A nanobody against a Rap1a immunity protein domain

The surface our binder covers is a stretch of helix with loops beside it, offering a mix of nonpolar and charged side chains. It belongs to a Rap1a immunity protein domain-containing protein from Methylocystis echinoides, and the sequence here may be just one domain. The binder is a nanobody of 121 residues.

Target sequence: MVTRRRSSLAFALATALILCSGEAFSEDVFNGNRMYNLCTTGKSNPAVKSHATTYVSGVLNTLQLVQSSKSFPKLVCLPDGVTYEQAVDIFCKYLEQNPEQRSKNSAILIVASLARAFPCPN

Starting nanobody: QVQLQESGGGLVQPGGSLRLSCAASGRIKEPLATSWFRQAPGKEREFVATALFDGTTTFYADSVQGRFTVSRDNAKNTVYLQMNSLKPEDTAVYYCAIFGADDGNYLFLYWGQGTQVTVSS

Predicted complex (target, then binder):
């Protein structure tokens, strides 16, 4: 009786852990499709546009930090005066023009779109 | 896990051509860029060229612009560096590096072991 209660409790705990892991699924599906939804909704909703801008700025700030290293390739070279809002507009246009790419990781698509717009010649 | 192997280096006369290959063993879930670097004896490693995952977006160092061409064969998961009009100054060990996302959501940078290119009379 006690042994079966422990087994039942172990199954209940395992189920609860799986459900908690399931609540992190938004990170697992955070791809260009989700970002494209932010792009389209953000055209009429400034809070959604601000959310998209915050995400894009986080990716670009991190890229700028790591590509200052000699051991990391320079992929994006932003000219003076480029704003994060401009960067978001470029990224959203890329997603609109490349629907076949939307299933890729959002950070990958942000870097790829801005590398095309602002390449590093040297 | 993922290992990169360069090939195609060797000895060539000035004005000659070589084609380097960079092949990955294993799966790279979401490749973003393959970059070529080179290091001459007694010098720091320098950037040569990059190809993005789309196969059409490329960047080149000024010293190789117009002479080197990077390309990608997605079916073979292989990136190539075509080196034309080679000069003695191109003598170096050439390395490929692949930047991308692995099976998780994290970005990784993988390096090859290098292949020697020698341009000499």
């Amino acid at each position: 009786m006690v042994t079966r209660r422990r087994s039942s409790l172990a199954f209940a705990l395992a189920t609860a852990l799986i459900l908690c892991s399931g609540e992190a699924f938004s990170e697992d599906v955070f791809n260009g499709n989700r970002m494209y939804n932010l792009c389209t909704t953000g055209k009429s909703n400034p809070a959604v546009k601000s959310h998209a801008t915050t995400y894009v700025s986080g990716v670009l700030n991190t890229l700028q930090l790591v590509q200052s290293s000699k051991s990391f390739p320079k992929l994006v070279c932003l000219p003076d005066g480029v704003t994060y809002e401009q960067a978001v507009d470029i990224f959203c246009k890329y997603l609109e023009q490349n629907p076949e790419q939307r299933s890729k990781n959002s950070a990958i698509l942000i870097v790829a779109s801005l590398a095309r717009a602002f390449p590093c010649p040297n | 896990q993922v290992q990169l192997q360069e090939s195609g280096g060797g000895l060539v006369q000035p004005g000659g051509s070589l084609r380097l290959s960079c092949a990955a063993s294993g799966r790279i879930k979401e490749p973003l860029a393959t970059s070529w670097f080179r290091q001459a004896p007694g010098k720091e490693r320098e950037f040569v060229a990059t190809a993005l995952f789309d196969g059409t977006t490329t960047f080149y160092a000024d010293s190789v612009q117009g002479r080197f061409t990077v390309s990608r064969d997605n079916a073979k998961n292989t990136v190539y560096l075509q080196m034309n009009s080679l000069k003695p100054e191109d003598t170096a060990v050439y390395y490929c590096a692949i930047f991308g996302a692995d099976d998780g959501n994290y970005l990784f940078l993988y390096w090859g072991q290098g292949t020697q290119v020698t341009v000499s009379s």

Numbering runs sequentially along each chain and follows no antibody scheme. All structures, and all verdicts on whether binding strengthens, weakens or holds, come from computation rather than measurement.

At the outset, the nanobody's Leu32 in CDR1 and Phe53 in CDR2 rest on the target helix around Ile108 and Ala112. Its Phe99 and Leu109 in CDR3 cover the target loop around Phe72, while its Glu44 and Asp54 form salt bridges with target Lys70 and Arg116, respectively. Each variant makes replacements in the best nanobody so far, the working design, and is compared with it.

Variant 1. We begin with methionine in place of Glu30, serine in place of Asp54, asparagine in place of Phe59 and leucine in place of Gly100. Predicted affinity falls sharply. Glu30 hydrogen-bonds to the backbone of target Asn105, which methionine's side chain cannot do, and serine lacks the charge to pair with target Arg116. Either loss could matter, but no reliable pose emerges to tell us.

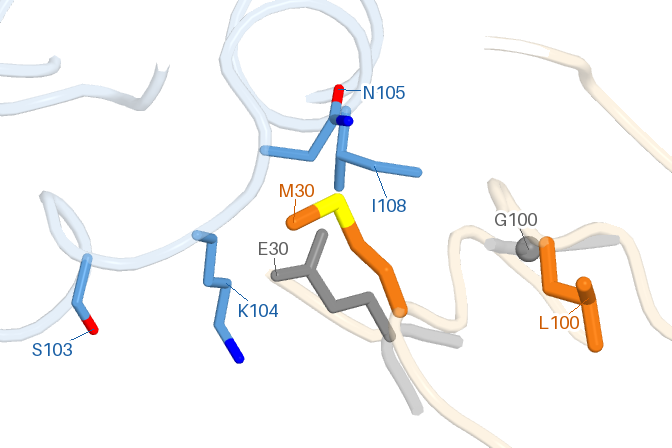
Methionine at 30 and leucine at 100, laid onto the earlier pose near target Lys104, Asn105 and Ile108, with old side chains gray, new ones orange and target residues blue. These views use one predicted model apiece and draw its polar contacts as dashes; the discussion ignores those that don't recur across predictions.

Variant 2. With phenylalanine in place of Leu107, in CDR3, predicted affinity is essentially unchanged. The leucine only grazes target Ile108, whereas the ring settles against target Ala107. The extra bulk fits without evident benefit, and we keep the starting design.

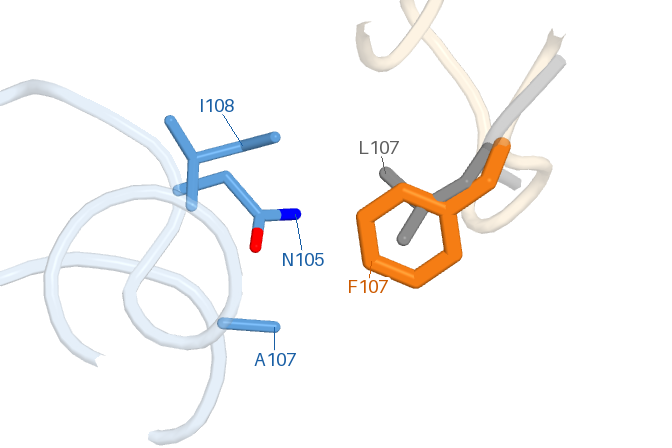
Phenylalanine at binder position 107, with target Asn105, Ala107 and Ile108.

Variant 3. Take aspartate in place of Ser35, tyrosine in place of Phe53, tryptophan in place of Phe59 and leucine in place of Phe99. This comes out far behind in the prediction, and its placement is uncertain. Those phenylalanines normally cover target Ile108, Pro119 and Phe72, respectively, so nonpolar packing may suffer across the site. The aspartate also brings a charge near target Pro73.

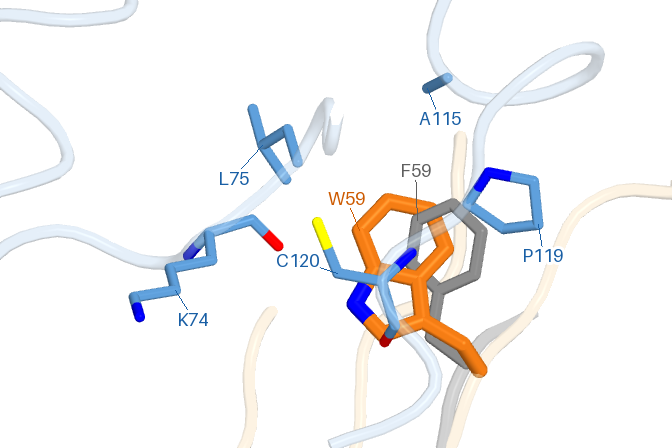
Tryptophan at 59, laid onto the earlier pose beside target Leu75, Ala115 and Pro119.

Variant 4. Next come methionine in place of Glu30, tyrosine in place of Phe59 and glutamine in place of Phe99. Computed binding goes down steeply, with no dependable model of the complex. A polar amide seems a poor substitute for the ring against target Phe72 and Leu75, though the other replacements may share the blame.

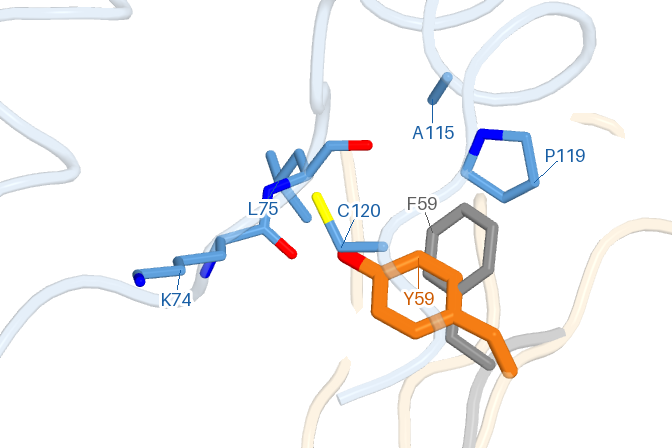
Tyrosine at 59, superimposed on the earlier pose near target Ala115 and Pro119.

Variant 5. Glutamate in place of Phe59 leaves predicted affinity about level. The ring lies on target Ala115 and Pro119; glutamate keeps the proline contact and hydrogen-bonds to the backbone of target Cys120. Elsewhere, binder Leu52 picks up target Ala115, but binder Asp54 loses its salt bridge. Gains and losses appear to cancel, and the working design stays.

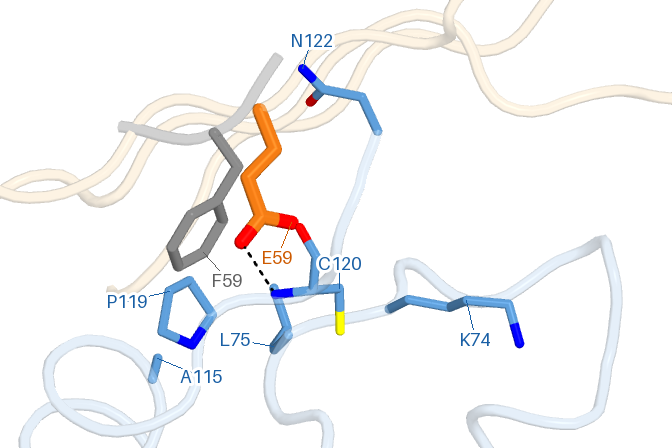
Glutamate at 59, with target Ala115, Pro119 and Cys120.

Variant 6. With tyrosine in place of Phe59, aspartate in place of Phe99 and arginine in place of the binder's Asn105, predicted affinity decreases greatly. The asparagine makes little contact to begin with. Putting a charge against target Phe72 and Leu75 is a plausible cost, but without a trustworthy pose that remains an inference.

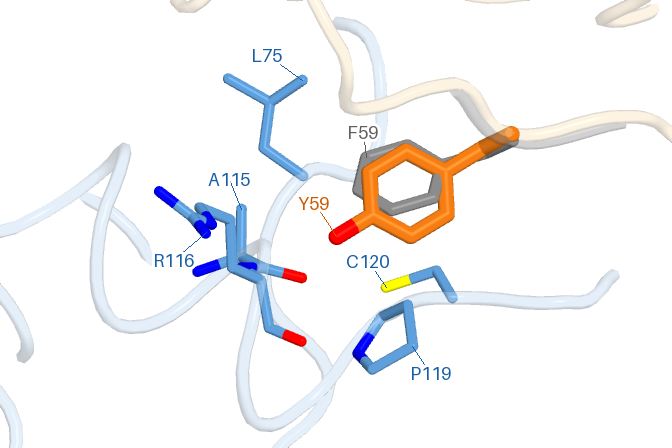
Tyrosine at 59, placed on the earlier pose near target Ala115, Arg116 and Pro119.

Variant 7. Now try glycine in place of Ala33, in CDR1. Computed binding goes down, and the pose becomes uncertain. The alanine merely brushes target Leu75, so lost contact explains little. Glycine may loosen the backbone or leave a gap beside this nonpolar patch.

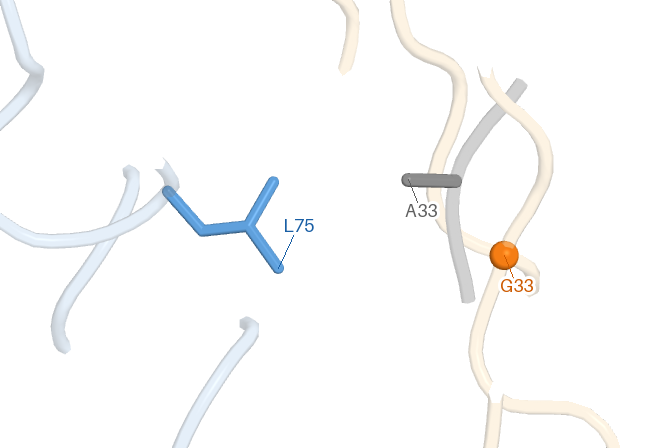
Glycine at 33, with target Leu75.

Variant 8. With aspartate in place of Glu30, predicted affinity rises. The shorter acid keeps the contact with target Lys104 and the hydrogen bond to the backbone of target Asn105, and now touches target Ile108. The binder's own Asn105 gains a hydrogen bond to its target namesake, although binder Phe53 loses some packing. A shorter reach may seat CDR1 more snugly. This becomes the working design.

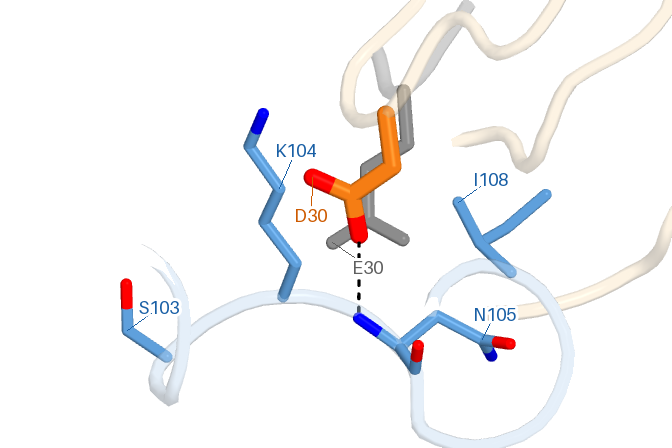
Aspartate at 30, with target Lys104, Asn105 and Ile108.

Variant 9. Here we have isoleucine in place of Pro31, phenylalanine in place of Ala101 and arginine in place of Leu109, and predicted affinity increases. Isoleucine just reaches target Ile108, and the new ring lies on target Ala107 and Ile108. Arginine trades leucine's packing for a hydrogen bond to the backbone of target Ser71. The pose shifts, bringing binder Phe47 onto target Pro73 and costing binder Asp30 its hydrogen bond. Broader nonpolar coverage may explain the gain, and all three replacements carry forward.

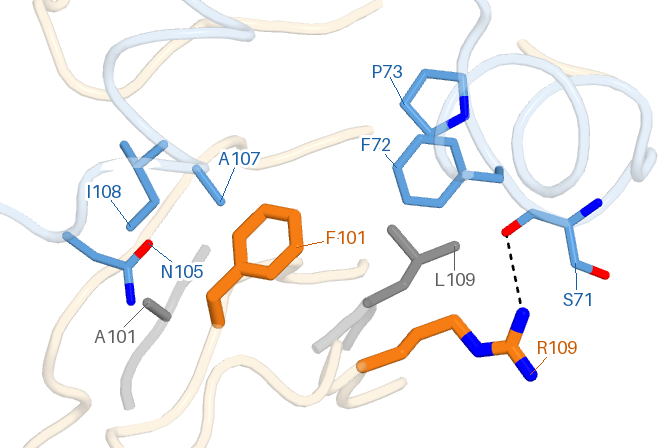
Phenylalanine at 101 and arginine at 109, with target Ser71, Phe72, Ala107 and Ile108.

Variant 10. Valine in place of Thr56, leucine in place of Phe101 and phenylalanine in place of Leu107 together come out behind in the prediction. Position 56 stays clear of the target, and the new leucine retains the old ring's partners. Position 107, however, leaves target Val66 and Phe72 for Thr62, and binder Phe37 also loses target Phe72. Thinner coverage of that aromatic side chain may be the cost.

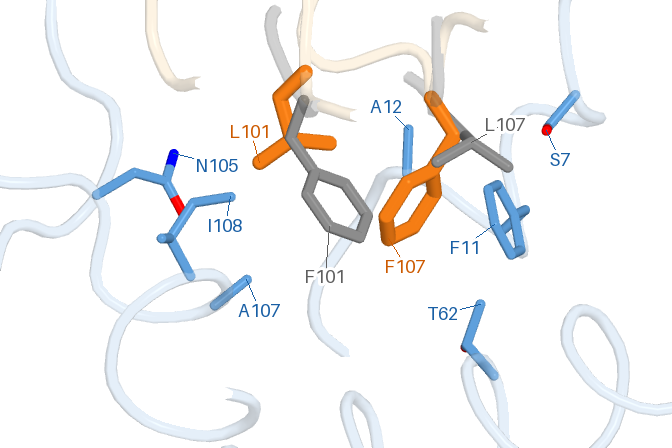
Phenylalanine at 107 and leucine at 101, with the old binder laid onto the new pose near target Thr62, Ala107 and Ile108.

Variant 11. With serine in place of Asp30, glycine in place of Asp102 and aspartate in place of Leu107, predicted affinity falls a long way. Both original aspartates touch the target only lightly, whereas the leucine's packing on target Val66 and Phe72 disappears altogether. The pose moves, and hydrogen bonds to target Asn105 and Asn122 go too. A charge probably suits position 107 poorly, though it is not tested alone.

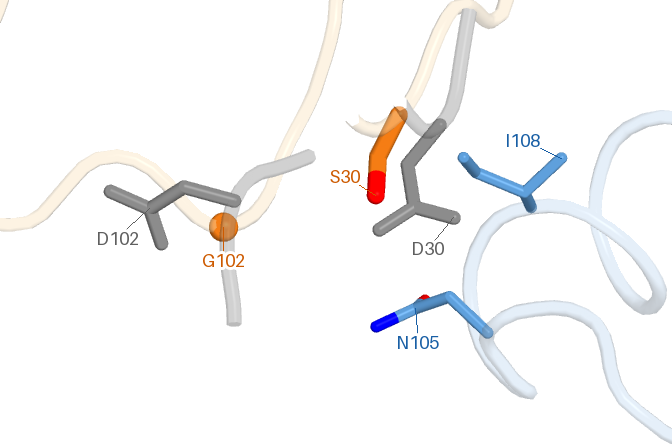
Serine at 30 and glycine at 102, with target Asn105 and Ile108.

Variant 12. Consider glycine in place of Thr50, asparagine in place of Phe53, tyrosine in place of Phe99 and histidine in place of Asp103. Computed binding goes down heavily, and no convincing pose is found. Positions 50 and 103 offer little contact beforehand, so suspicion falls on the rings. Asparagine would cover target Ile108 and Ala112 poorly, and tyrosine brings a hydroxyl toward target Phe72 and Pro73.

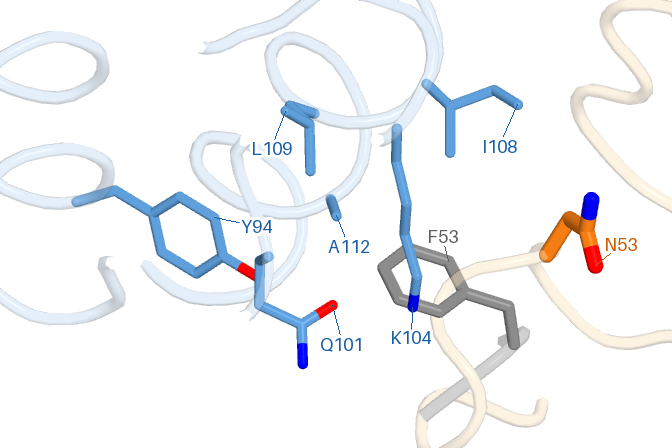
Asparagine at 53, with target Lys104, Ile108 and Ala112.

Variant 13. This one carries methionine in place of Asp30, tyrosine in place of Phe53, glutamate in place of Thr57 and tyrosine in place of Phe99. It lands far behind in the prediction, without a settled pose. Glutamate might seem a good partner for target Arg116, which the threonine touches. Any such benefit may be outweighed by hydroxyls at both nonpolar patches, since a buried hydroxyl needs a hydrogen-bond partner.

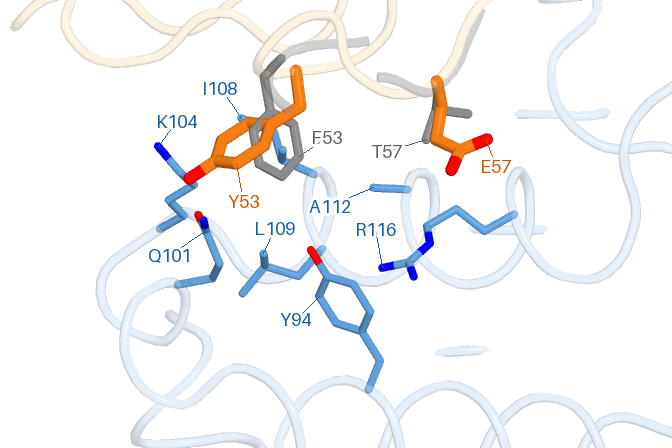
Tyrosine at 53 and glutamate at 57, laid onto the earlier pose near target Ile108, Ala112 and Arg116.

Variant 14. We turn to leucine in place of Ile31, tyrosine in place of Phe53, leucine in place of Phe99 and tyrosine in place of Phe101. Predicted affinity decreases markedly, and the binder cannot be placed with confidence. Each replacement is chemically mild, but three alter residues touching target Ile108 and the other shrinks the side chain on target Phe72. Small mismatches may add up.

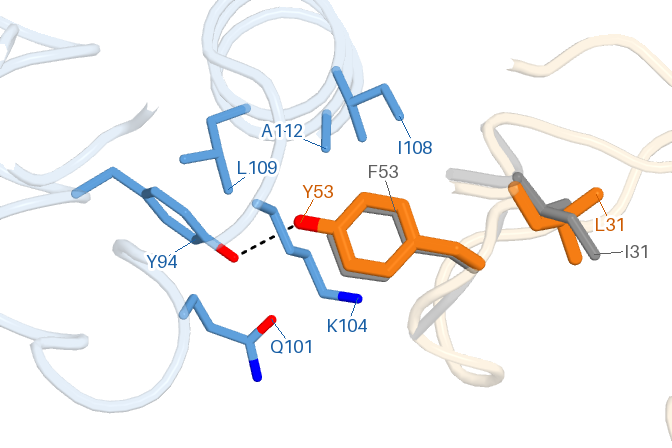
Tyrosine at 53 and leucine at 31, with target Lys104, Ile108 and Ala112.

Variant 15. With glutamate in place of Asp30, alanine in place of Leu32 and valine in place of Thr50, computed binding goes far down. The leucine spans target Leu75, Ile108 and Val111, linking loop and helix, and alanine probably leaves a hollow there. The replacement at 30 also undoes an earlier gain. With no reliable pose, we cannot apportion the loss.

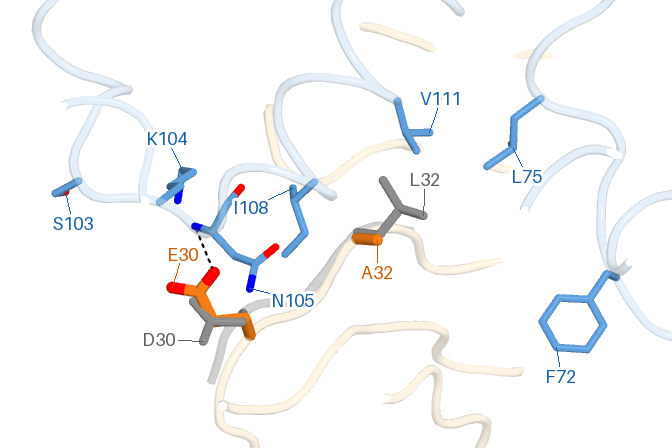
Glutamate at 30 and alanine at 32, with target Leu75, Asn105, Ile108 and Val111.

Variant 16. Valine in place of Thr56, on its own, leaves computed binding about where it was. Neither side chain holds a steady contact with the target. Binder Asp62 loses a backbone hydrogen bond to target Asn122, apparently at little cost. The working design remains variant 9.

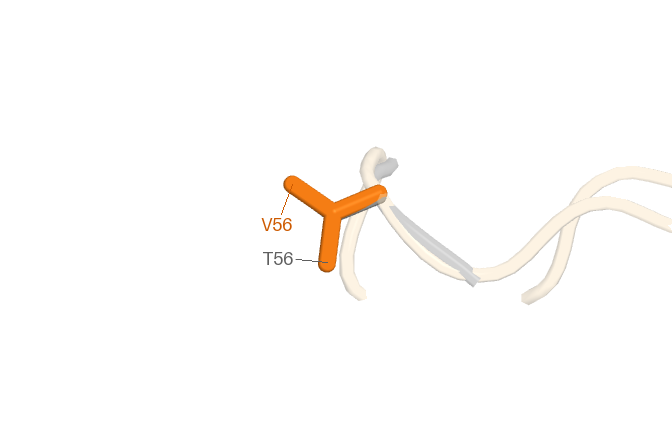
Valine at 56, with no target residue close enough to draw.

Variant 17. Combine valine in place of Thr56, leucine in place of Thr58 and phenylalanine in place of Arg109, and the design comes out ahead in the prediction. The contacts do not explain this: none of the new side chains steadily touches the target, and arginine's hydrogen bond to target Ser71 is gone. Valine alone was neutral, which points to the other replacements or to the combination. All three carry forward.

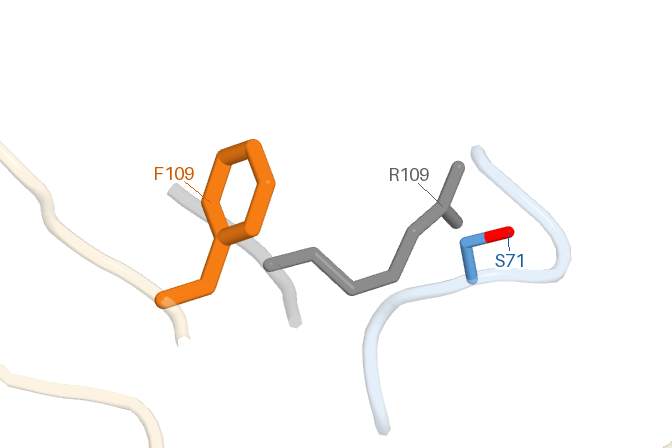
Phenylalanine at 109, with target Ser71.

Variant 18. With phenylalanine in place of Ala33, serine in place of Thr57, glycine in place of Asp102 and phenylalanine in place of Leu107, predicted affinity rises. Position 33 goes from no steady contact to packing on target Phe72, Pro73 and Leu75. As the pose shifts, position 107 moves from target Val66 and Phe72 to Asn105 and Ile108, and binder Asp30 regains its hydrogen bond. Serine loosens the contact with target Arg116, and position 102 loses its hydrogen bond to target Asn105. Filling the space beside the target loop is an appealing explanation, though no replacement is isolated here. We keep all four.

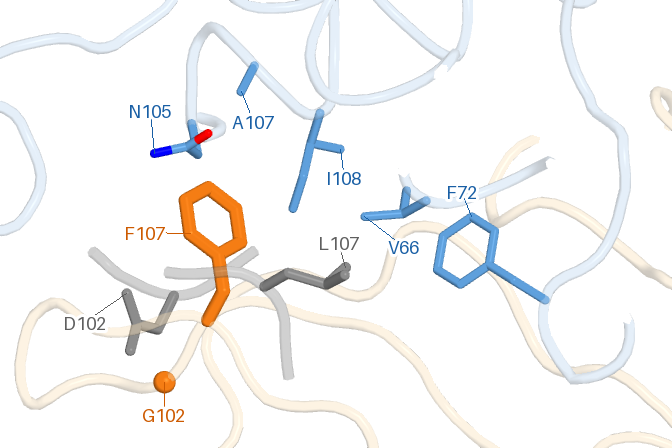
Phenylalanine at 107 and glycine at 102, with target Val66, Phe72, Asn105 and Ile108.

The best design overall is variant 18, which also inherits replacements from variants 8, 9 and 17. Its predicted affinity is far above that of the start, and its interface is modelled with confidence.

Final nanobody: QVQLQESGGGLVQPGGSLRLSCAASGRIKDILFTSWFRQAPGKEREFVATALFDGVSLFYADSVQGRFTVSRDNAKNTVYLQMNSLKPEDTAVYYCAIFGFGDGNYFFFYWGQGTQVTVSS

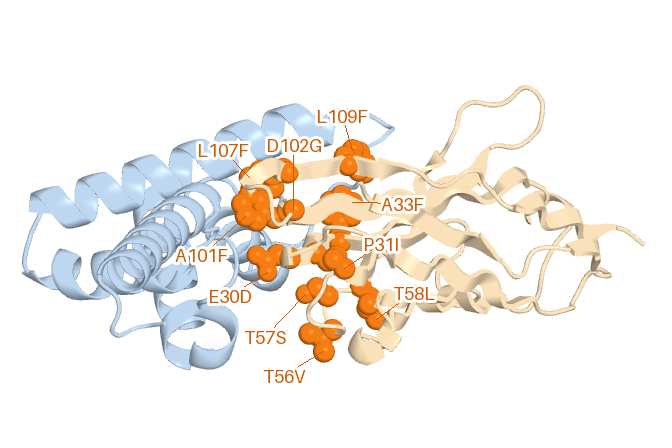
The whole final complex, with the target pale blue, the binder pale orange and side chains that differ from the start as orange spheres.

So what does this target want? The predictions favor broad nonpolar coverage of two neighboring patches. On the target loop of Phe72, Pro73 and Leu75, they favor phenylalanines at binder positions 33, 99 and 109, supported by framework Phe37 and Phe47. On the target helix around Ile108, Val111 and Ala112, they favor binder Leu32, Leu52 and Phe53, with binder Phe101 and Phe107 nearby at target Asn105. The ring at 107 depends on context, since alone it made no difference to the start.

At the edges, the predictions favor aspartate over glutamate at binder position 30, by the backbone of target Asn105, and the best design keeps binder Glu44 paired with target Lys70. Binder position 59 accepts either phenylalanine or glutamate against target Pro119.

They argue against glycine at binder position 33 and, less directly, against shrinking Leu32 or putting an acid at 107. Every variant replacing the binder's Phe53 or Phe99, even with tyrosine, is predicted to bind far more weakly. Those replacements always come with others, so their individual costs are unknown, but the predictions favor leaving both rings in place.